Q: The target is a DUF6922 domain-containing protein from the Patescibacteria group: MIPKNLQGVLWSVGIDKLDLQKDKAYIINQVLAYGTWGQLKWLFRVYSKKEIKKIFVEKPQKDYVFPSFNFVKNFLLDLNHTSLNPAKYVKTFPRNLG

The starting design is a 92-residue minibinder: DEERKERLRALARKIRKKLLDKVENGKIDEEDLFSIFFEALIVIFIIMTGDPEEAISEGKELAKEFLDKAEDLEEAINNFFDFLEWQIDRYQ

A model of the two together, with the target as the first chain:
Amino acid sequence: MIPKNLQGVLWSVGIDKLDLQKDKAYIINQVLAYGTWGQLKWLFRVYSKKEIKKIFVEKPQKDYVFPSFNFVKNFLLDLNHTSLNPAKYVKTFPRNLG
Amino acid sequence: DEERKERLRALARKIRKKLLDKVENGKIDEEDLFSIFFEALIVIFIIMTGDPEEAISEGKELAKEFLDKAEDLEEAINNFFDFLEWQIDRYQ
């Protein structure tokens, strides 16, 4: 069951209409980018770390700022030694400046 | 509001730099960092949950995890402040 308090994070679809398997990528990406600490703990209870890593790596979403991306990548997912392109995750904070 | 968030980001970055400098100079140890992380997390979790007992329990566990997962104190500080900026970014 998806907790009702996740509706604020899963804003595109009503909780009652979400499926944990069909909407896995949406749920994982939204909770990683926007969830509270308690909601993140729920995510790791529902999905394996391997599943969460797979979605994060294979289906990047540009929803992060740099520190949030670093926190998720390195602390939550233990991807410290994996080369990921930050441009696929981090919303551009300087546009075309070096 | 956005101005308040920007002030919090600036403050967090200033404190982050100060703590990193203290670690490099050997002026702060693991027990000091645990206390700093724990106190900050209690405040954050009280705001989020309204439950002081849960905030203390969750804050202690997460403060320990930041220190246990890190290879050194510099990494612990960087991970902790990445978490704080994650919280600021999403806080209304």

Where does it sit on the target?

A: On a mostly helical surface that includes the target's Y34 to K41 and P67 to D78. All structures and effects on binding here are a prediction model's guesses, presumably reasonable but not measured. Each design alters the incumbent, the best binder so far.

Q: Binder M48, in helix 2, rests against target W37. Would you keep the M48Y variant or drop it?

A: Either way; predicted binding hardly shifts, so the start remains the incumbent. The tyrosine lies against target T36 instead, and binder E61 gains a salt bridge to target K41. The gains may simply offset the loss.

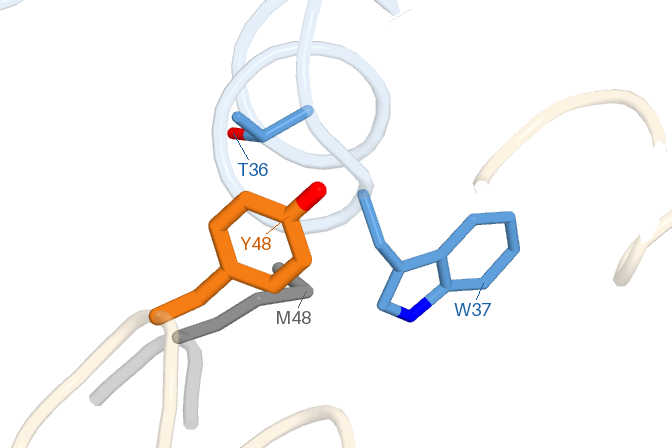
M48Y beside target T36 and W37, with the old side chain gray, the new one orange and target residues blue. Dashes in these pictures mark polar contacts in a single prediction; the discussion ignores those that don't recur across predictions.

Q: Binder E58, in helix 3, forms a salt bridge with target K41. What happens to binding with E58K?

A: It likely goes down, and E58 stays. The lysine cannot be placed reliably, but swapping an attraction for repulsion between positive charges is a plausible cause.

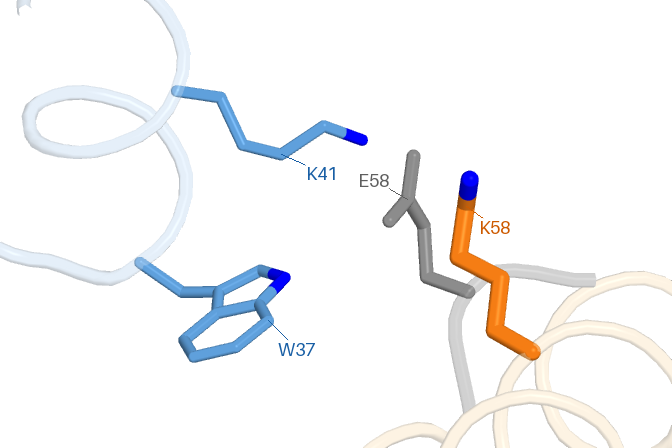
E58K with target W37 and K41.

Q: If we make M48E, replacing the methionine that touches target W37, do we lose affinity?

A: No, we are predicted to gain it, and this becomes the incumbent. The glutamate sits against target T36, hydrogen-bonding to it and to the backbone of target G38. Binder W86 also gains a hydrogen bond to the target's L32 backbone. A carboxylate probably suits this spot because a target helix begins here, leaving backbone NH groups available.

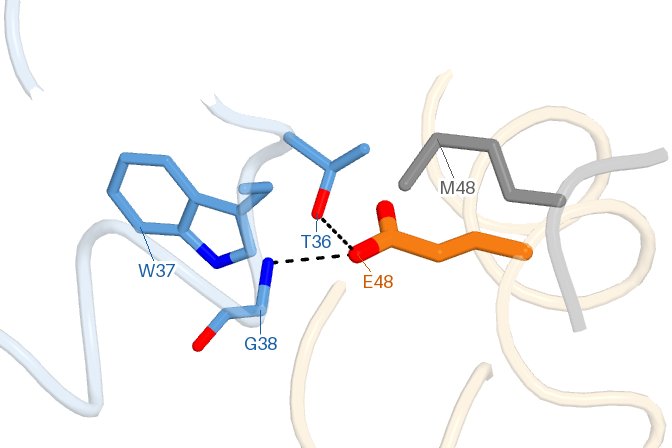
M48E with target T36, W37 and G38.

Q: Binder F45, in helix 2, leans on target W37. Would you keep F45Y or drop it?

A: Drop it; modelled binding suffers. No dependable arrangement emerges, though the added hydroxyl may be hard to accommodate in a nonpolar contact.

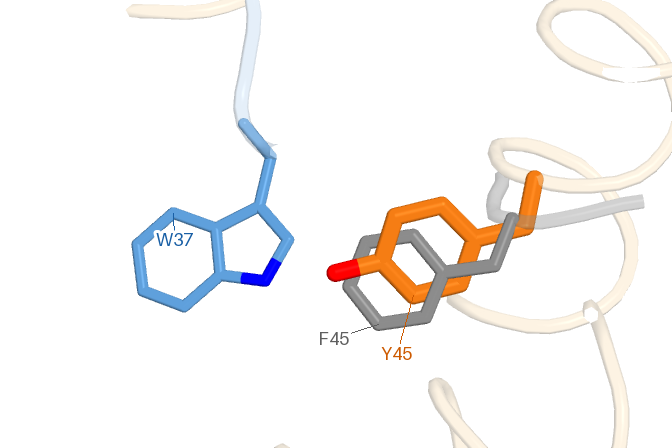
F45Y with target W37.

Q: Binder E2, in helix 1, has no lasting contact with the target. What happens with E2G?

A: Predicted binding stays about the same, and the incumbent stands. Glycine makes no lasting contact either, which probably explains the indifference.

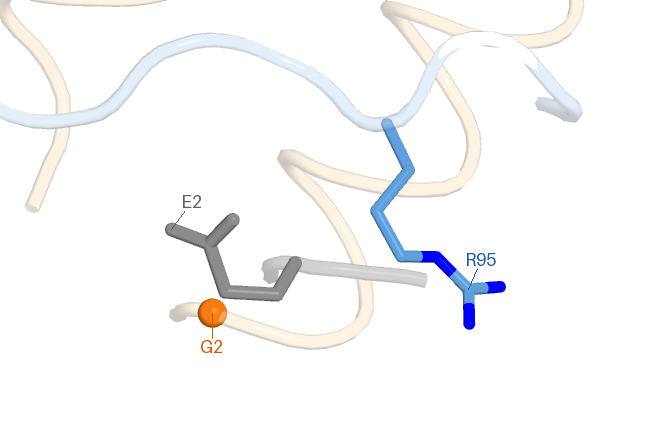
E2G with target R95.

Q: Binder D29 is in a loop with no stable target contact. Binder R90, in helix 4, lies against target Y34 and G35 and hydrogen-bonds to their backbone and that of A33. If we make D29T and R90Q, do we lose affinity?

A: No, computed affinity rises, and both enter the incumbent. Binder T29 stays out of contact, while Q90 retains the packing but hydrogen-bonds only to target A33. The contacts don't explain the gain, and neither change can be credited alone.

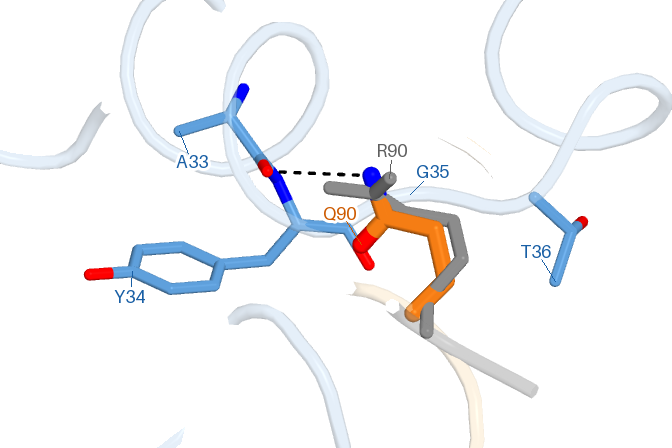
R90Q with target A33, Y34, G35 and T36.

Q: Would you keep or drop F45H, which puts histidine in place of the phenylalanine against target W37?

A: Drop it; predicted binding suffers badly. The histidine's placement is uncertain. Taken with the tyrosine result, this suggests the position needs a nonpolar ring.

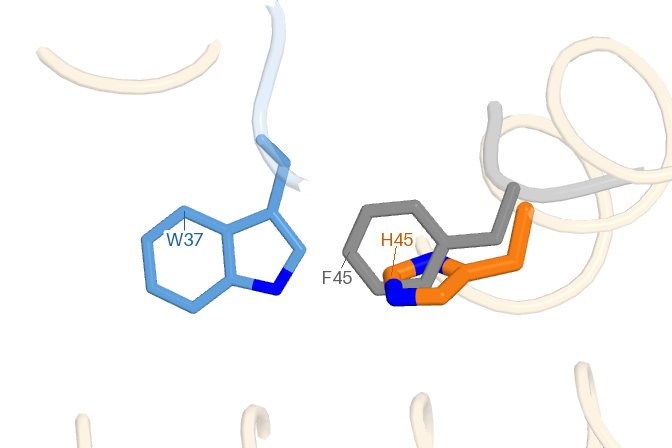
F45H with target W37.

Q: Binder E48 hydrogen-bonds to target T36 and the G38 backbone. What happens on reverting it with E48M?

A: Binding is expected to fall, so E48 stays. Methionine still touches target T36 but loses the hydrogen bonds, supporting the idea that they give glutamate its advantage.

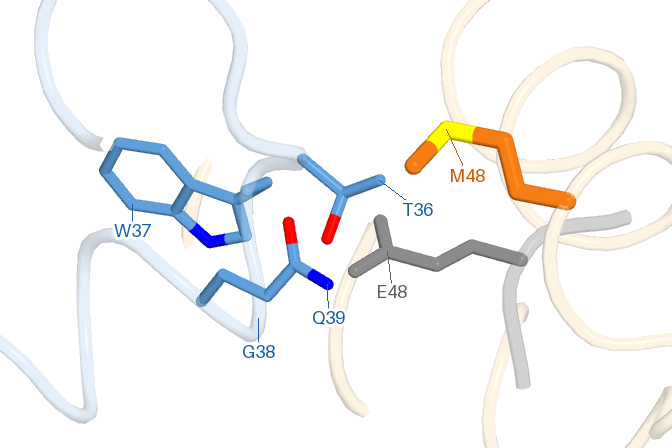
E48M with target T36, W37, G38 and Q39.

Q: Binder W86, in helix 4, contacts target G35, T36, W37, L40, S68 and F71 and hydrogen-bonds to the L32 backbone. If we make W86H, do we lose affinity?

A: No, the predicted gain is large, giving a new incumbent. Histidine nestles against target S68 and F71 and hydrogen-bonds to S68 and the G35 backbone. Binder D82 now reaches target N70 and binder F83 reaches target W37, although binder Q90 loses its bond to target A33. The smaller ring may satisfy polar groups here while letting its neighbours settle closer.

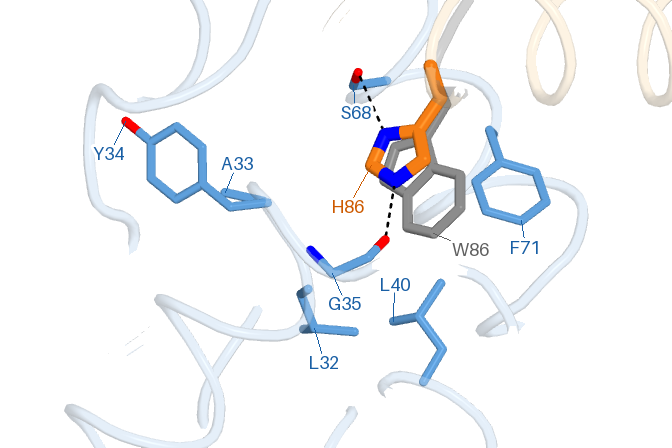
W86H with target residues including L32, G35, S68 and F71.

Q: Binder F83, in helix 4, touches target W37 and F71. Would you keep F83T or drop it?

A: Drop it; modelled binding falls sharply. The threonine has no reliable placement, and it is probably too small and polar to span those aromatic rings.

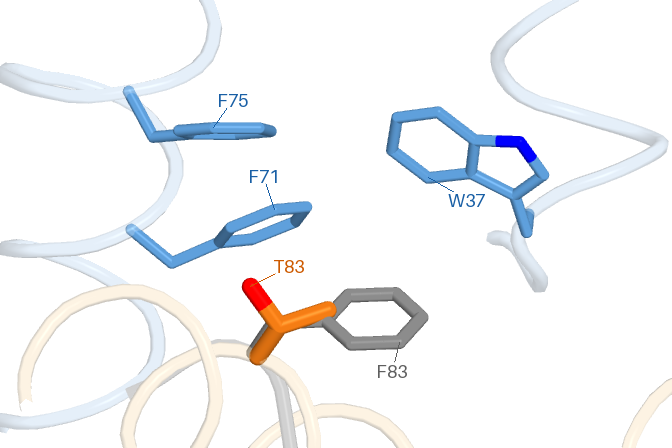
F83T with target W37, F71 and F75.

Q: Next door, binder D82 meets target P67, N70 and F71. What happens to binding with D82E?

A: It likely goes down, so D82 stays. Glutamate has the same charge and touches the same residues, so the contacts leave this predicted loss unexplained.

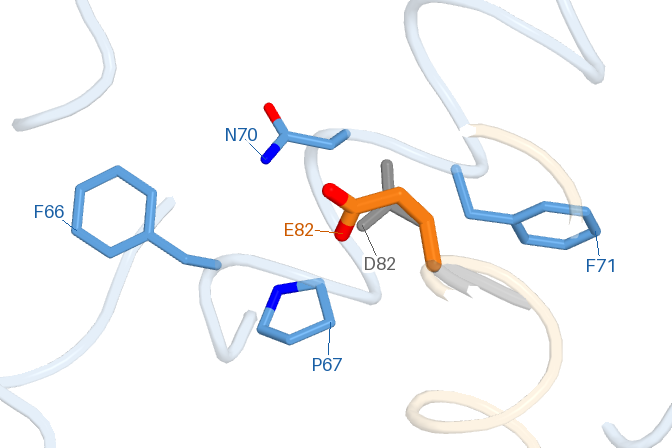
D82E with target F66, P67, N70 and F71.

Q: Binder L62, in helix 3, sits against target W37 and F75. If we make L62M, do we lose affinity?

A: Yes, computed affinity falls, and L62 stays. Methionine holds target W37 but loses F75, while binder E48 picks up contact with target W37. Branched leucine may fill the space between the rings better.

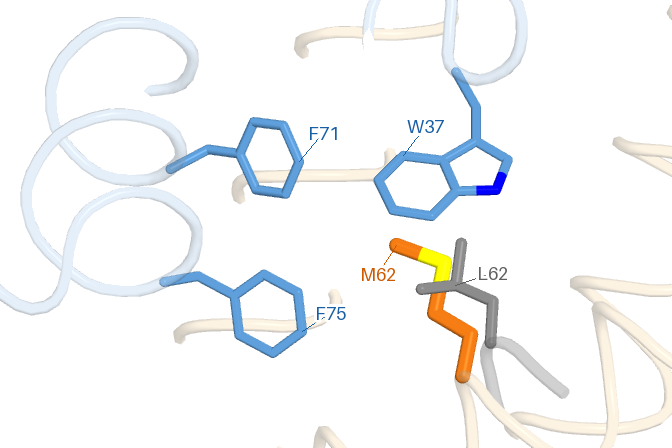
L62M with target W37, F71 and F75.

Q: Binder E85, in helix 4, rests on target P67. Would you keep E85K or drop it?

A: Drop it; predicted binding is far weaker. Lysine still touches target P67, but binder D82 loses target N70. That seems little for so large an effect, so the charge reversal itself may be unfavorable.

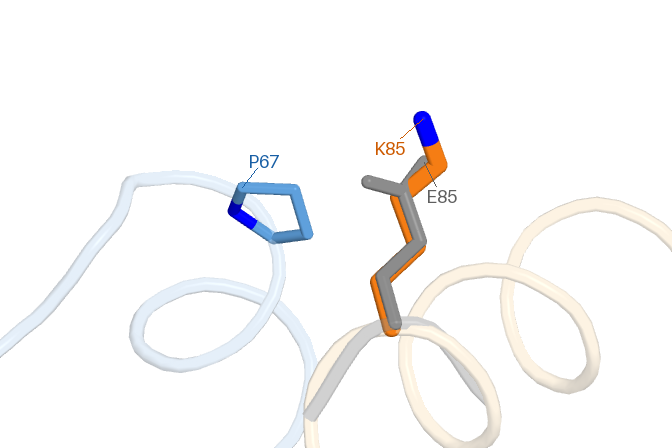
E85K with target P67.

Q: Binder F45 still contacts target W37. What happens with F45Y now that the incumbent carries T29, H86 and Q90?

A: Binding is expected to drop steeply, so F45 stays. Tyrosine leaves target W37 and only grazes K41, and binder D82 loses target N70. Again, a polar group on this ring appears unwelcome.

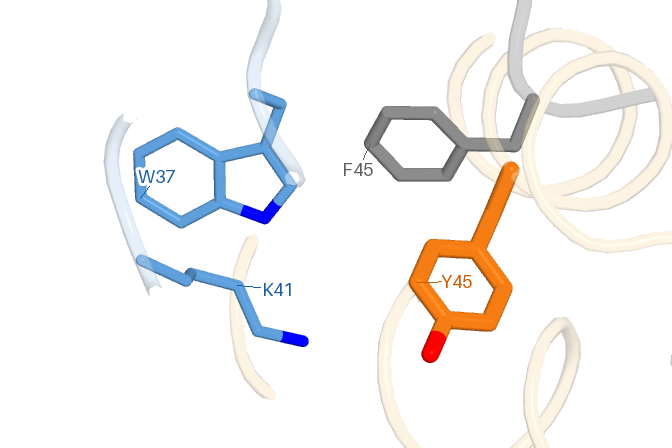
F45Y with target W37 and K41.

Q: Binder D89, in helix 4, just brushes target V65. If we make D89L, do we lose affinity?

A: No, predicted affinity rises, and this becomes the incumbent. Leucine settles against target V65, and binder Q87 and Q90 gain contact with target T36. A nonpolar side chain is probably a better partner for valine than a carboxylate is.

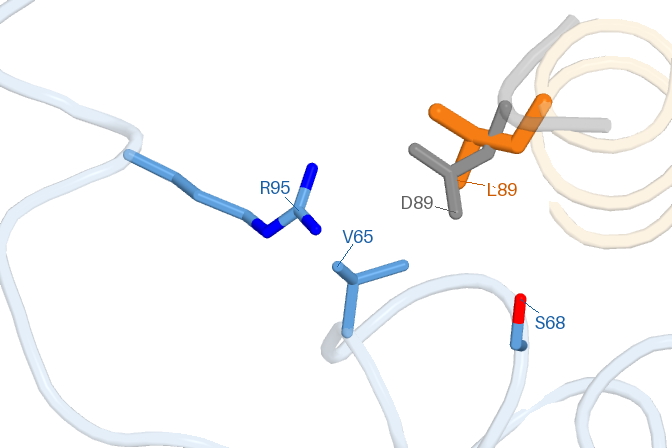
D89L with target V65, S68 and R95.

Q: Binder E71, in a loop, makes glancing contact with target H81. Would you keep E71R or drop it?

A: Drop it; modelled binding suffers. Arginine finds no lasting partner. Binder Q90 regains contact with target G35 and its bond to the A33 backbone, while binder D82 loses target N70. These mixed shifts offer no clear cause.

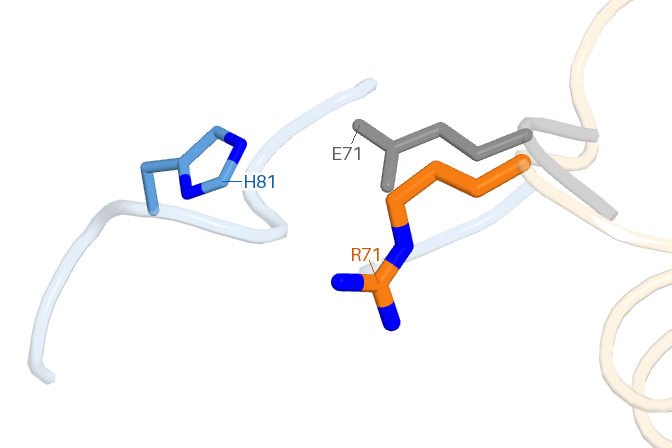
E71R with target H81.

Q: Binder E48 hydrogen-bonds to target T36 and the G38 backbone, and binder E85 touches target P67. What happens to binding with E48K and E85V together?

A: It is predicted to go down, and the incumbent stands. Lysine only skims target T36, while valine keeps target P67. Binder H86 trades its bonds to target G35 and S68 for one to the L32 backbone, and binder D82 loses target N70. Binder F66 gains contact with target F71, and binder Q87 bonds to the target's G35 backbone. Losing the E48 hydrogen bonds plausibly hurts, but the two changes cannot be separated.

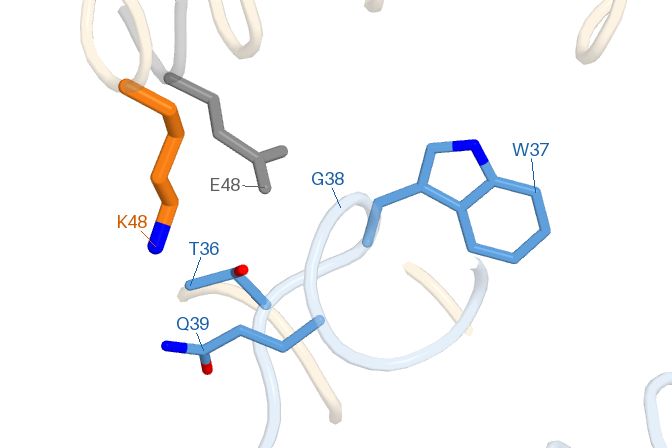
E48K with target T36, W37, G38 and Q39.

Q: Which design is best overall?

A: The one carrying D29T, E48 from M48E, W86H, D89L and R90Q. It is predicted to bind far better than the start, with a confidently modelled interface: DEERKERLRALARKIRKKLLDKVENGKITEEDLFSIFFEALIVIFIIETGDPEEAISEGKELAKEFLDKAEDLEEAINNFFDFLEHQILQYQ

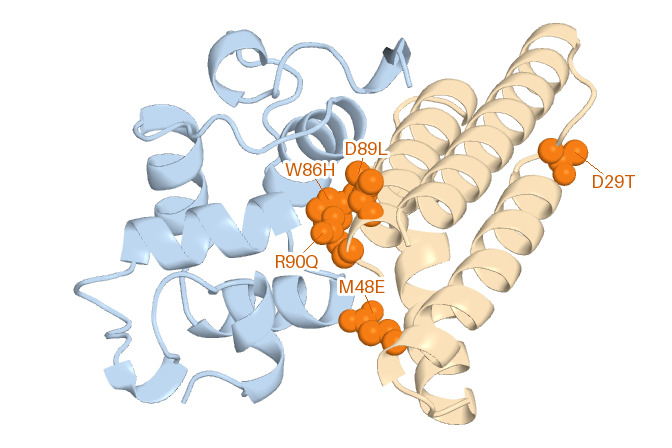
The final complex, with the target pale blue, the binder pale orange and side chains that differ from the start as orange spheres.

Q: What does this target want from a binder?

A: The predictions favor nonpolar side chains over target W37, F71 and F75, supplied by binder F45, L62 and F83, plus a leucine at binder position 89 against target V65. Around them, they favor well-matched polar groups: binder E48 at target T36 and G38, compact binder H86 at target G35 and S68, and binder E58 opposite target K41. Binder K69 also pairs with target D78 and joins binder E65, F66 and N79 around target F75, but those positions are untested.

In the binder, the predictions argue against polar rings at 45, a small polar residue at 83, methionine at 48 or 62, bulky tryptophan at 86, lengthening D82, and turning E58, E71 or E85 positive.